# Fitting a helical minibinder to a bacterial response regulator

The site on this target, a bacterial two-component system response regulator, posed a problem of mixed chemistry. Its nonpolar side chains lay among charged ones, so a binder had to cover a greasy surface while accommodating the polar groups around it. Every structure and binding effect described here was predicted by computation, not measured.

Target sequence: MSAKEKTILIVDDELEVSELFSEMLTLVGFQVRSSHHYQHAIESINTSPPDGIVLDVMMPETSGLEVLNFVRKHPIYRDIPVVIVSSKGFPVDIDNGVKAGANIYLTKPVSFPDLTRAVQNALQASR

Starting binder, 63 residues: DRPVLRLLIALRDNGGLDFEALHHLAETVKLTEEDKQDTRDMVNENMPDYPEEREALFKKLDQ

Folding the sequences together gives this model.
């Protein structure tokens, strides 16, 4: 097996959601890592950059957009595809996520097909 | 040691168990015969009132 699996980092403080997304993405062939806190997410990215990120912007005490800002400002990581998943689905929230540099924005609850398709599409668009 | 069953249970418990998700599973994951039977059992136990959708899914699983 010479094909390299793509690695997805999930950043979400809700353990049950993170586990569900991890199972979904692992079954369709991704390697998956999880971070439940902003600082751990940054450390994880720096240690081993993922091929894509699934990011919840509604984390307590820190906006999840701070992870996105870190990635987009970084000279090496700035093109990593980011899929936002969020319980905030008003047009202004979606627009803010896209303006901050998210490739795709999904509103919770997120279905198995929607999550896997979004991640696959984001990875394909990044070349 | 049964990752498809774990996903099925998680979908059931989180409101994501529907025929679109189950078709996606069948289309994107290589299911063993045990996985197919777990899927059939989950549908029969949790979604009994959808005979046409059940038939279509089971036909796909039997391919």
């Amino acid at each position: 097996m010479s094909a390299k699996e793509k690695t997805i980092l999930i950043v979400d403080d809700e353990l049950e959601v993170s586990e569900l997304f991890s199972e979904m993405l692992t079954l369709v062939g991704f390697q998956v890592r999880s971070s439940h806190h902003y600082q751990h997410a940054i450390e994880s990215i720096n240690t081993s950059p993922p091929d894509g990120i699934v990011l919840d912007v509604m984390m307590p005490e820190t906006s999840g957009l701070e992870v996105l800002n870190f990635v987009r400002k970084h000279p090496i990581y700035r093109d990593i595809p980011v899929v936002i998943v969020s319980s905030k689905g008003f047009p202004v929230d979606i627009d803010n996520g896209v303006k901050a540099g998210a490739n795709i924005y999904l509103t919770k609850p997120v279905s198995f097909p929607d999550l896997t398709r979004a991640v696959q599409n984001a990875l394909q668009a990044s070349r | 040691d049964r990752p498809v069953l774990r996903l099925l249970i998680a979908l059931r418990d989180n409101g994501g168990l529907d025929f679109e998700a189950l078709h996606h599973l069948a289309e994107t994951v290589k299911l063993t015969e045990e996985d197919k039977q777990d899927t059939r059992d989950m549908v029969n136990e949790n979604m009994p009132d959808y005979p046409e959708e059940r038939e279509a899914l089971f036909k796909k699983l039997d391919q």

In the starting model, the binder's first helix laid Leu7 against target Met24, Leu27 and Phe112, and paired Arg6 with target Glu23. The second helix brought Ala21, His24 and Leu25 to that same phenylalanine. Each trial made replacements in the working design, the best one so far.

## Trial 1: L7N+H24Y

The L7N+H24Y variant was predicted to bind far less tightly than the working design. Binder Leu7 had contacted target Met24, Leu27 and Phe112, while binder His24 had touched Phe112 and Pro113 and hydrogen-bonded to Thr116. The variant could not be placed reliably. A polar amide among nonpolar neighbors was a plausible liability, but the effects of the two replacements could not be separated.

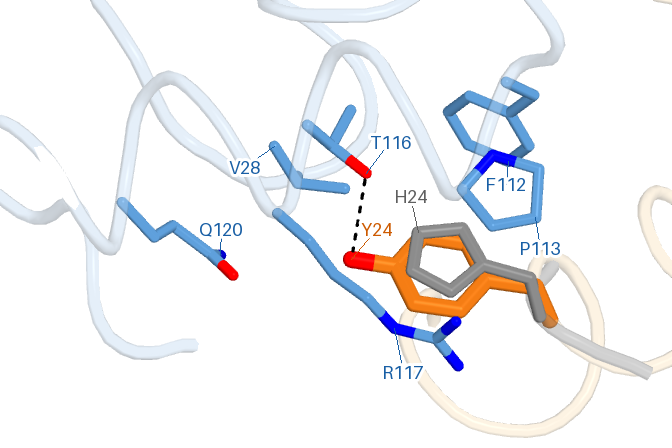
H24Y near target Phe112, Pro113 and Thr116, with the old side chain gray, the new one orange and target residues blue. Only one of the repeated predictions is pictured each time, with dashes for its possible hydrogen bonds; the text goes by what most predictions agree on, which may be fewer bonds.

## Trial 2: R6Q+N14L

With R6Q+N14L engineered in, the binder became a much looser partner in the prediction. Its Arg6 had formed a salt bridge with target Glu23, and its Asn14 had rested on target Leu20. No dependable pose emerged. Neutral glutamine could not preserve the charge pair, although Leu14 may also have contributed.

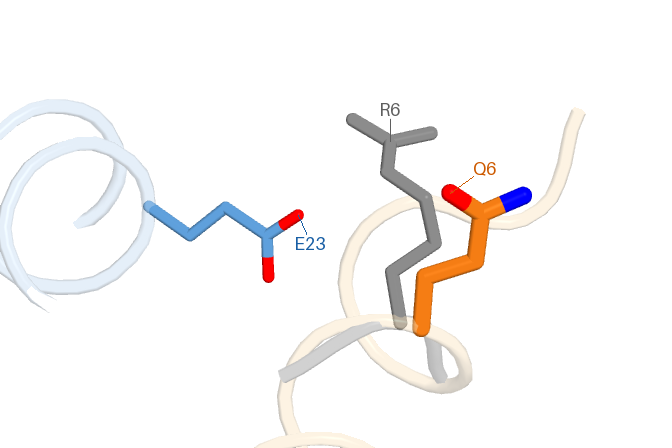
R6Q beside target Glu23, with the variant overlaid on the earlier design's pose.

## Trial 3: A21W

Under A21W, computed affinity moved sharply downward. The methyl group of binder Ala21 had sat against target Phe112, and the variant's position was uncertain. The large indole probably needed more room than this spot offered.

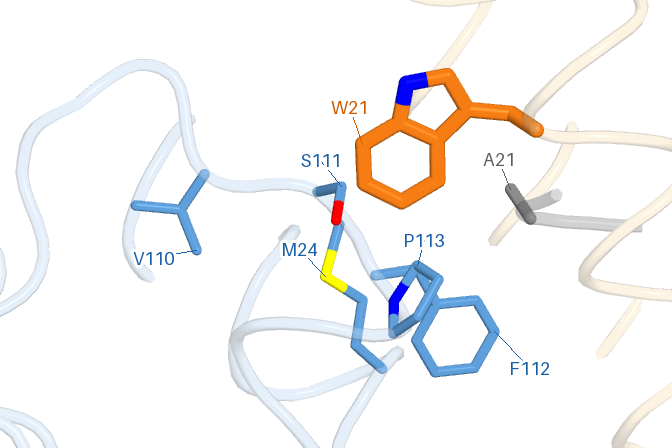
A21W near target Val110, Ser111, Phe112 and Pro113.

## Trial 4: L7F+A21F

The predicted change in binding for L7F+A21F was a large decrease. Binder Leu7 and Ala21 had both touched target Phe112, and with rings at both positions the model settled on no clear arrangement. Crowding was a reasonable inference, though neither ring could be singled out.

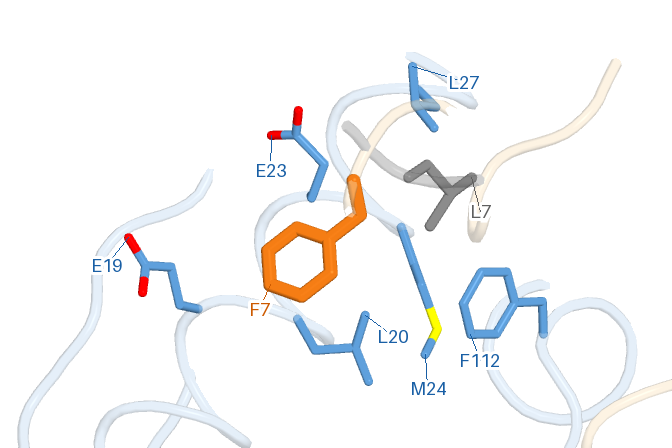
L7F near target Met24, Leu27 and Phe112.

## Trial 5: A10Q+E20Y

With A10Q+E20Y introduced, modelled affinity fell steeply. Binder Ala10 had only grazed target Leu20, whereas binder Glu20 had leaned on Pro113 and formed a salt bridge with Arg117. The new contacts could not be established. Losing that charge pair or adding a polar side chain near Leu20 might each have mattered.

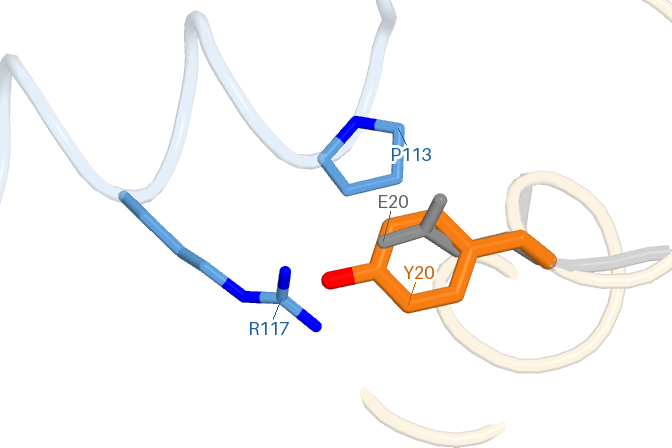
E20Y near target Pro113 and Arg117, with the variant superimposed on the earlier design's pose.

## Trial 6: V4I

A binder carrying V4I was expected to fall far short of the working design. Binder Val4 had merely brushed target Leu27, and the variant had no trustworthy placement. The contacts did not explain so large a loss from one added carbon.

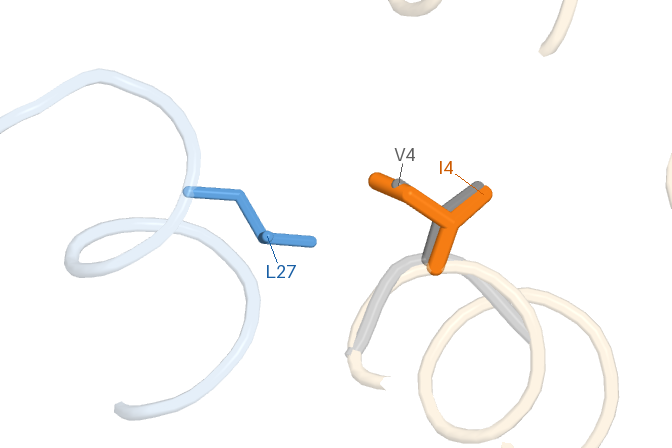
V4I beside target Leu27.

## Trial 7: R6D+L7T

The R6D+L7T variant was predicted to hold the target much more weakly than the working design, and its pose was unresolved. At binder position 6, an acid replaced the salt-bridge partner of target Glu23, inviting repulsion. At position 7, threonine offered less nonpolar surface to target Met24, Leu27 and Phe112. Either could have accounted for the loss.

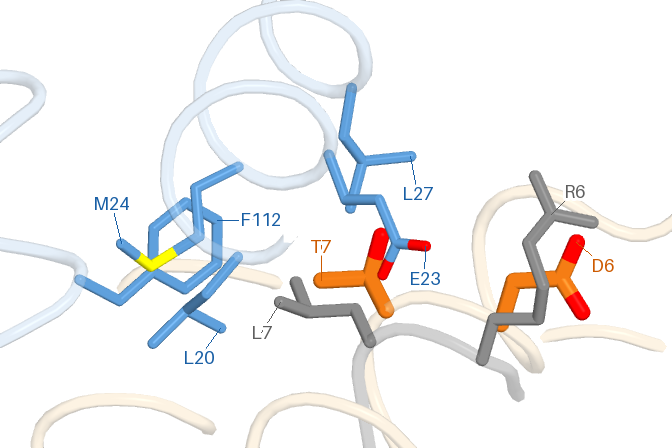
R6D+L7T near target Glu23, Met24, Leu27 and Phe112.

## Trial 8: A10L+G16M

Engineering in A10L+G16M gave the target a tighter predicted partner. Where binder Ala10 had scarcely reached target Leu20, Leu10 lay against Glu19, Leu20 and Glu23. In the binder's loop, Gly16 had made no lasting contact, but Met16 reached target Leu20 and Ser111. Both longer side chains probably helped bury Leu20, although their shares of the gain were unknown. The pair entered the working design.

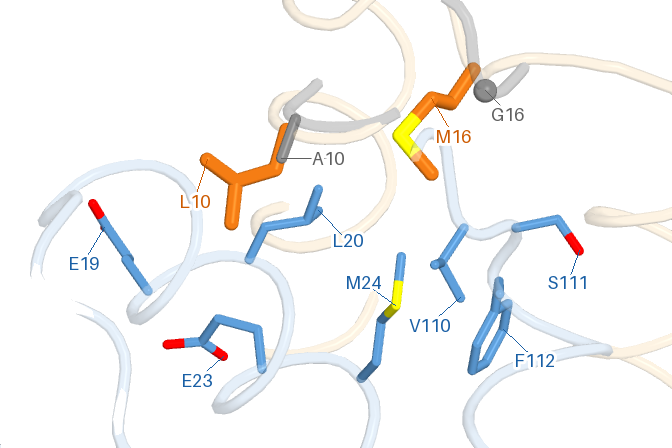
A10L+G16M near target Glu19, Leu20, Glu23 and Ser111.

## Trial 9: V29E

Under V29E, predicted affinity dropped a long way. Binder Val29, in a loop after the second helix, had rested against target Leu27. The variant yielded no reliable complex, plausibly because a carboxylate is costly to strip of water beside a leucine.

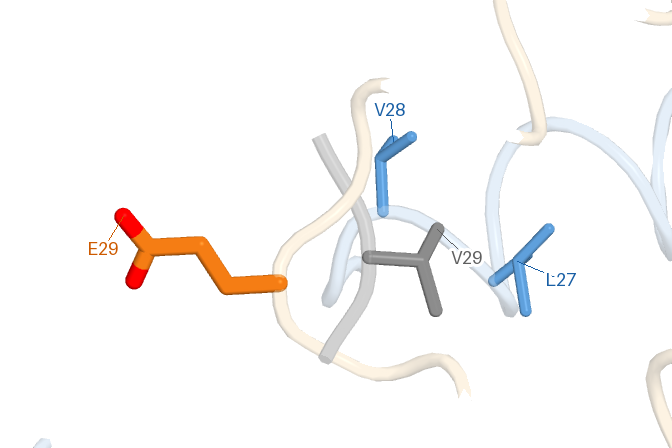
V29E near target Leu27 and Val28.

## Trial 10: A21N

For A21N, the computed change in binding was an increase. Binder Asn21 kept alanine's contact with target Phe112 and added a hydrogen bond to that residue's backbone. A compact amide apparently suited a spot where tryptophan had fared poorly.

Elsewhere, binder Leu11 gained contact with target Leu20, and binder Asn14 with Glu16, while binder Asp13 came near the like charge of Glu16. Binder Leu7 lost target Met24, and binder Met16 lost Ser111. A21N was carried forward.

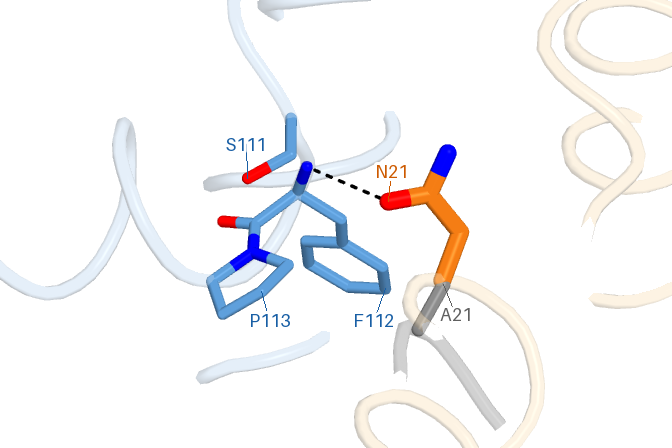
A21N beside target Ser111, Phe112 and Pro113.

## Trial 11: L7M

With L7M introduced, computed affinity fell substantially. Binder Leu7 had touched target Glu23, Leu27 and Phe112; Met7 kept Glu23 and Leu27 but exchanged Phe112 for Met24. Binder Val4 also parted from target Leu27, and binder Leu11 from Leu20. Although binder Asp13 moved away from target Glu16, that relief apparently did not compensate. Leucine's branched shape seemed to matter beyond its hydrophobicity.

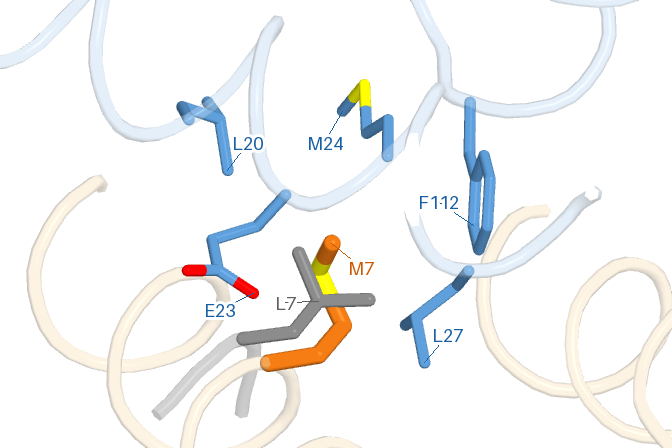
L7M near target Glu23, Met24, Leu27 and Phe112.

## Trial 12: L25R

With L25R included, the binder was expected to underperform the working design by a wide margin. Binder Leu25 had lain against target Phe112, and the variant could not be positioned with confidence. A long, charged side chain probably fitted this nonpolar contact poorly.

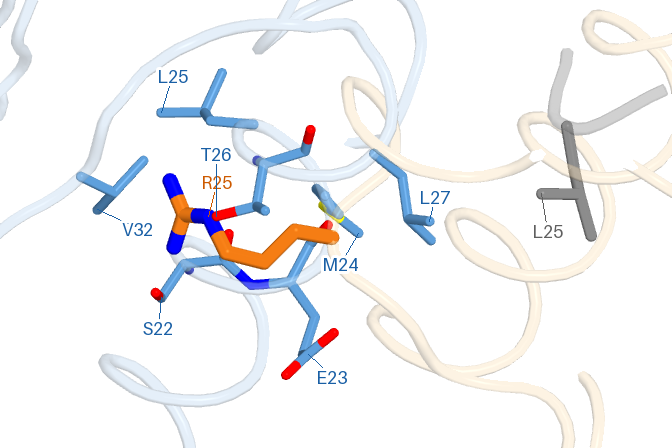
L25R near target Met24 and Leu27, with the variant overlaid on the earlier design's pose.

## Trial 13: L7Y

The L7Y variant was modelled as binding far less tightly than the working design. Binder Leu7 had fitted among target Glu23, Leu27 and Phe112, but tyrosine left the pose undetermined. Together with L7M, this suggested a space suited to leucine's size and shape.

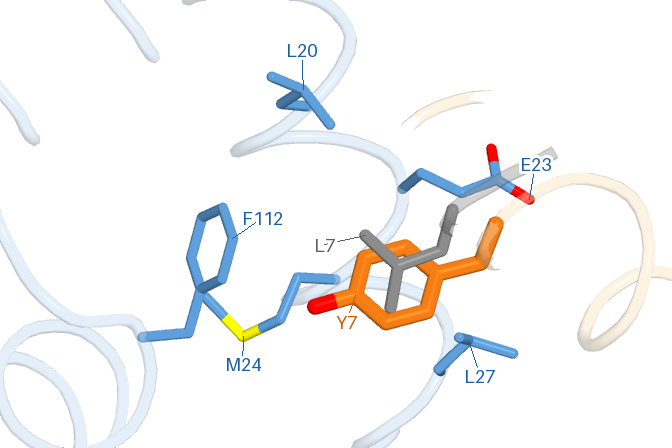
L7Y near target Glu23, Leu27 and Phe112.

## Trial 14: H24F

Building in H24F made the binder a tighter partner in the prediction. Binder Phe24 retained histidine's contacts with target Phe112, Pro113 and Thr116 but gave up the hydrogen bond to Thr116. Binder Thr28 also gained contact with target Val28. A nonpolar ring seemed worth more here than the hydrogen bond. The similar tyrosine had been tested only alongside L7N, so its own effect remained unknown. H24F joined the working design.

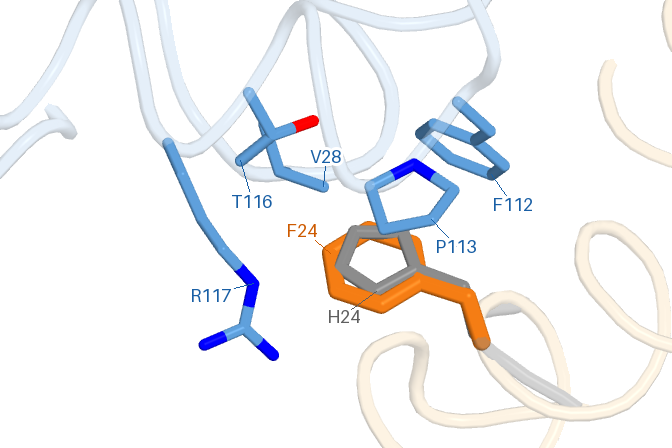
H24F near target Phe112, Pro113 and Thr116.

## Trial 15: L25Y

Under L25Y, modelled affinity moved far downward. Binder Tyr25 still touched target Phe112, as leucine had, while binder Val4 lost target Leu27. The contacts hardly explained the size of the drop, though tyrosine, like arginine, may have been too long and polar for this position.

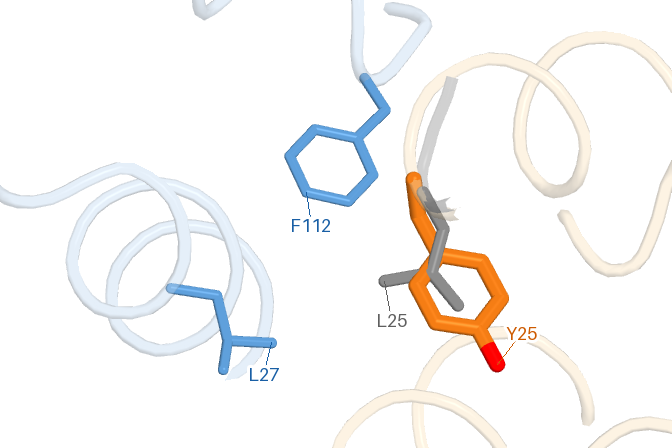
L25Y near target Leu27 and Phe112.

## Trial 16: N21A

The predicted change for the reversion N21A was a decrease in binding. Binder Ala21 lost the hydrogen bond to the backbone of target Phe112 and only skimmed Phe112 and Pro113. Binder Leu7 regained target Met24 and binder Met16 regained Ser111, but binder Leu11 lost Leu20. Binder Asp13 and Glu20 also moved away from target Glu16 and Asp114, respectively. Binding was computed to weaken despite this relief of like charges, supporting the value of Asn21, which was retained.

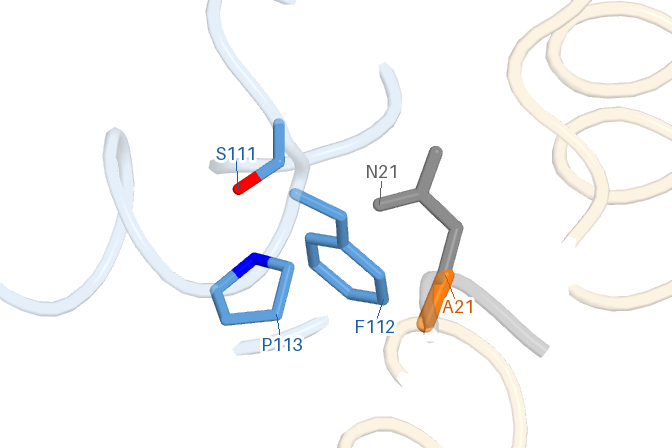
N21A beside target Ser111, Phe112 and Pro113.

## What the target wanted from a binder

The best design carried A10L+G16M+A21N+H24F. It was predicted to bind far better than the start, with a confidently modelled interface.

Final binder: DRPVLRLLILLRDNGMLDFENLHFLAETVKLTEEDKQDTRDMVNENMPDYPEEREALFKKLDQ

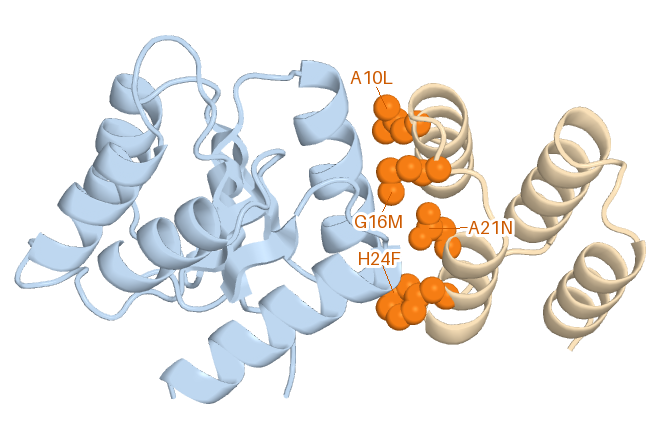
The final complex, with the target pale blue, the binder pale orange and side chains differing from the start as orange spheres.

The predictions favored close nonpolar coverage of target Leu20, Leu27 and Phe112. Around Phe112, the binder did best with leucines at positions 7 and 25, phenylalanine at 24, and a compact asparagine at 21 that hydrogen-bonded to the target backbone. Binder Leu10 and Met16, tested only together, joined Leu11 in covering Leu20, while the valines at 4 and 29 met Leu27.

Binder Arg6 kept its salt bridge with target Glu23, although its contribution was never isolated. Binder Glu20 ended without its original bridge to Arg117 and lay near target Asp114, while binder Asp13 lay near Glu16. Those like-charge pairings were tolerated, with no evidence that they helped.

The predictions argued against tryptophan at binder position 21, tyrosine at 7 or 25, and charge at 25 or 29. Even the conservative V4I and L7M were strongly disfavored, suggesting that nonpolar side chains also needed a suitable shape.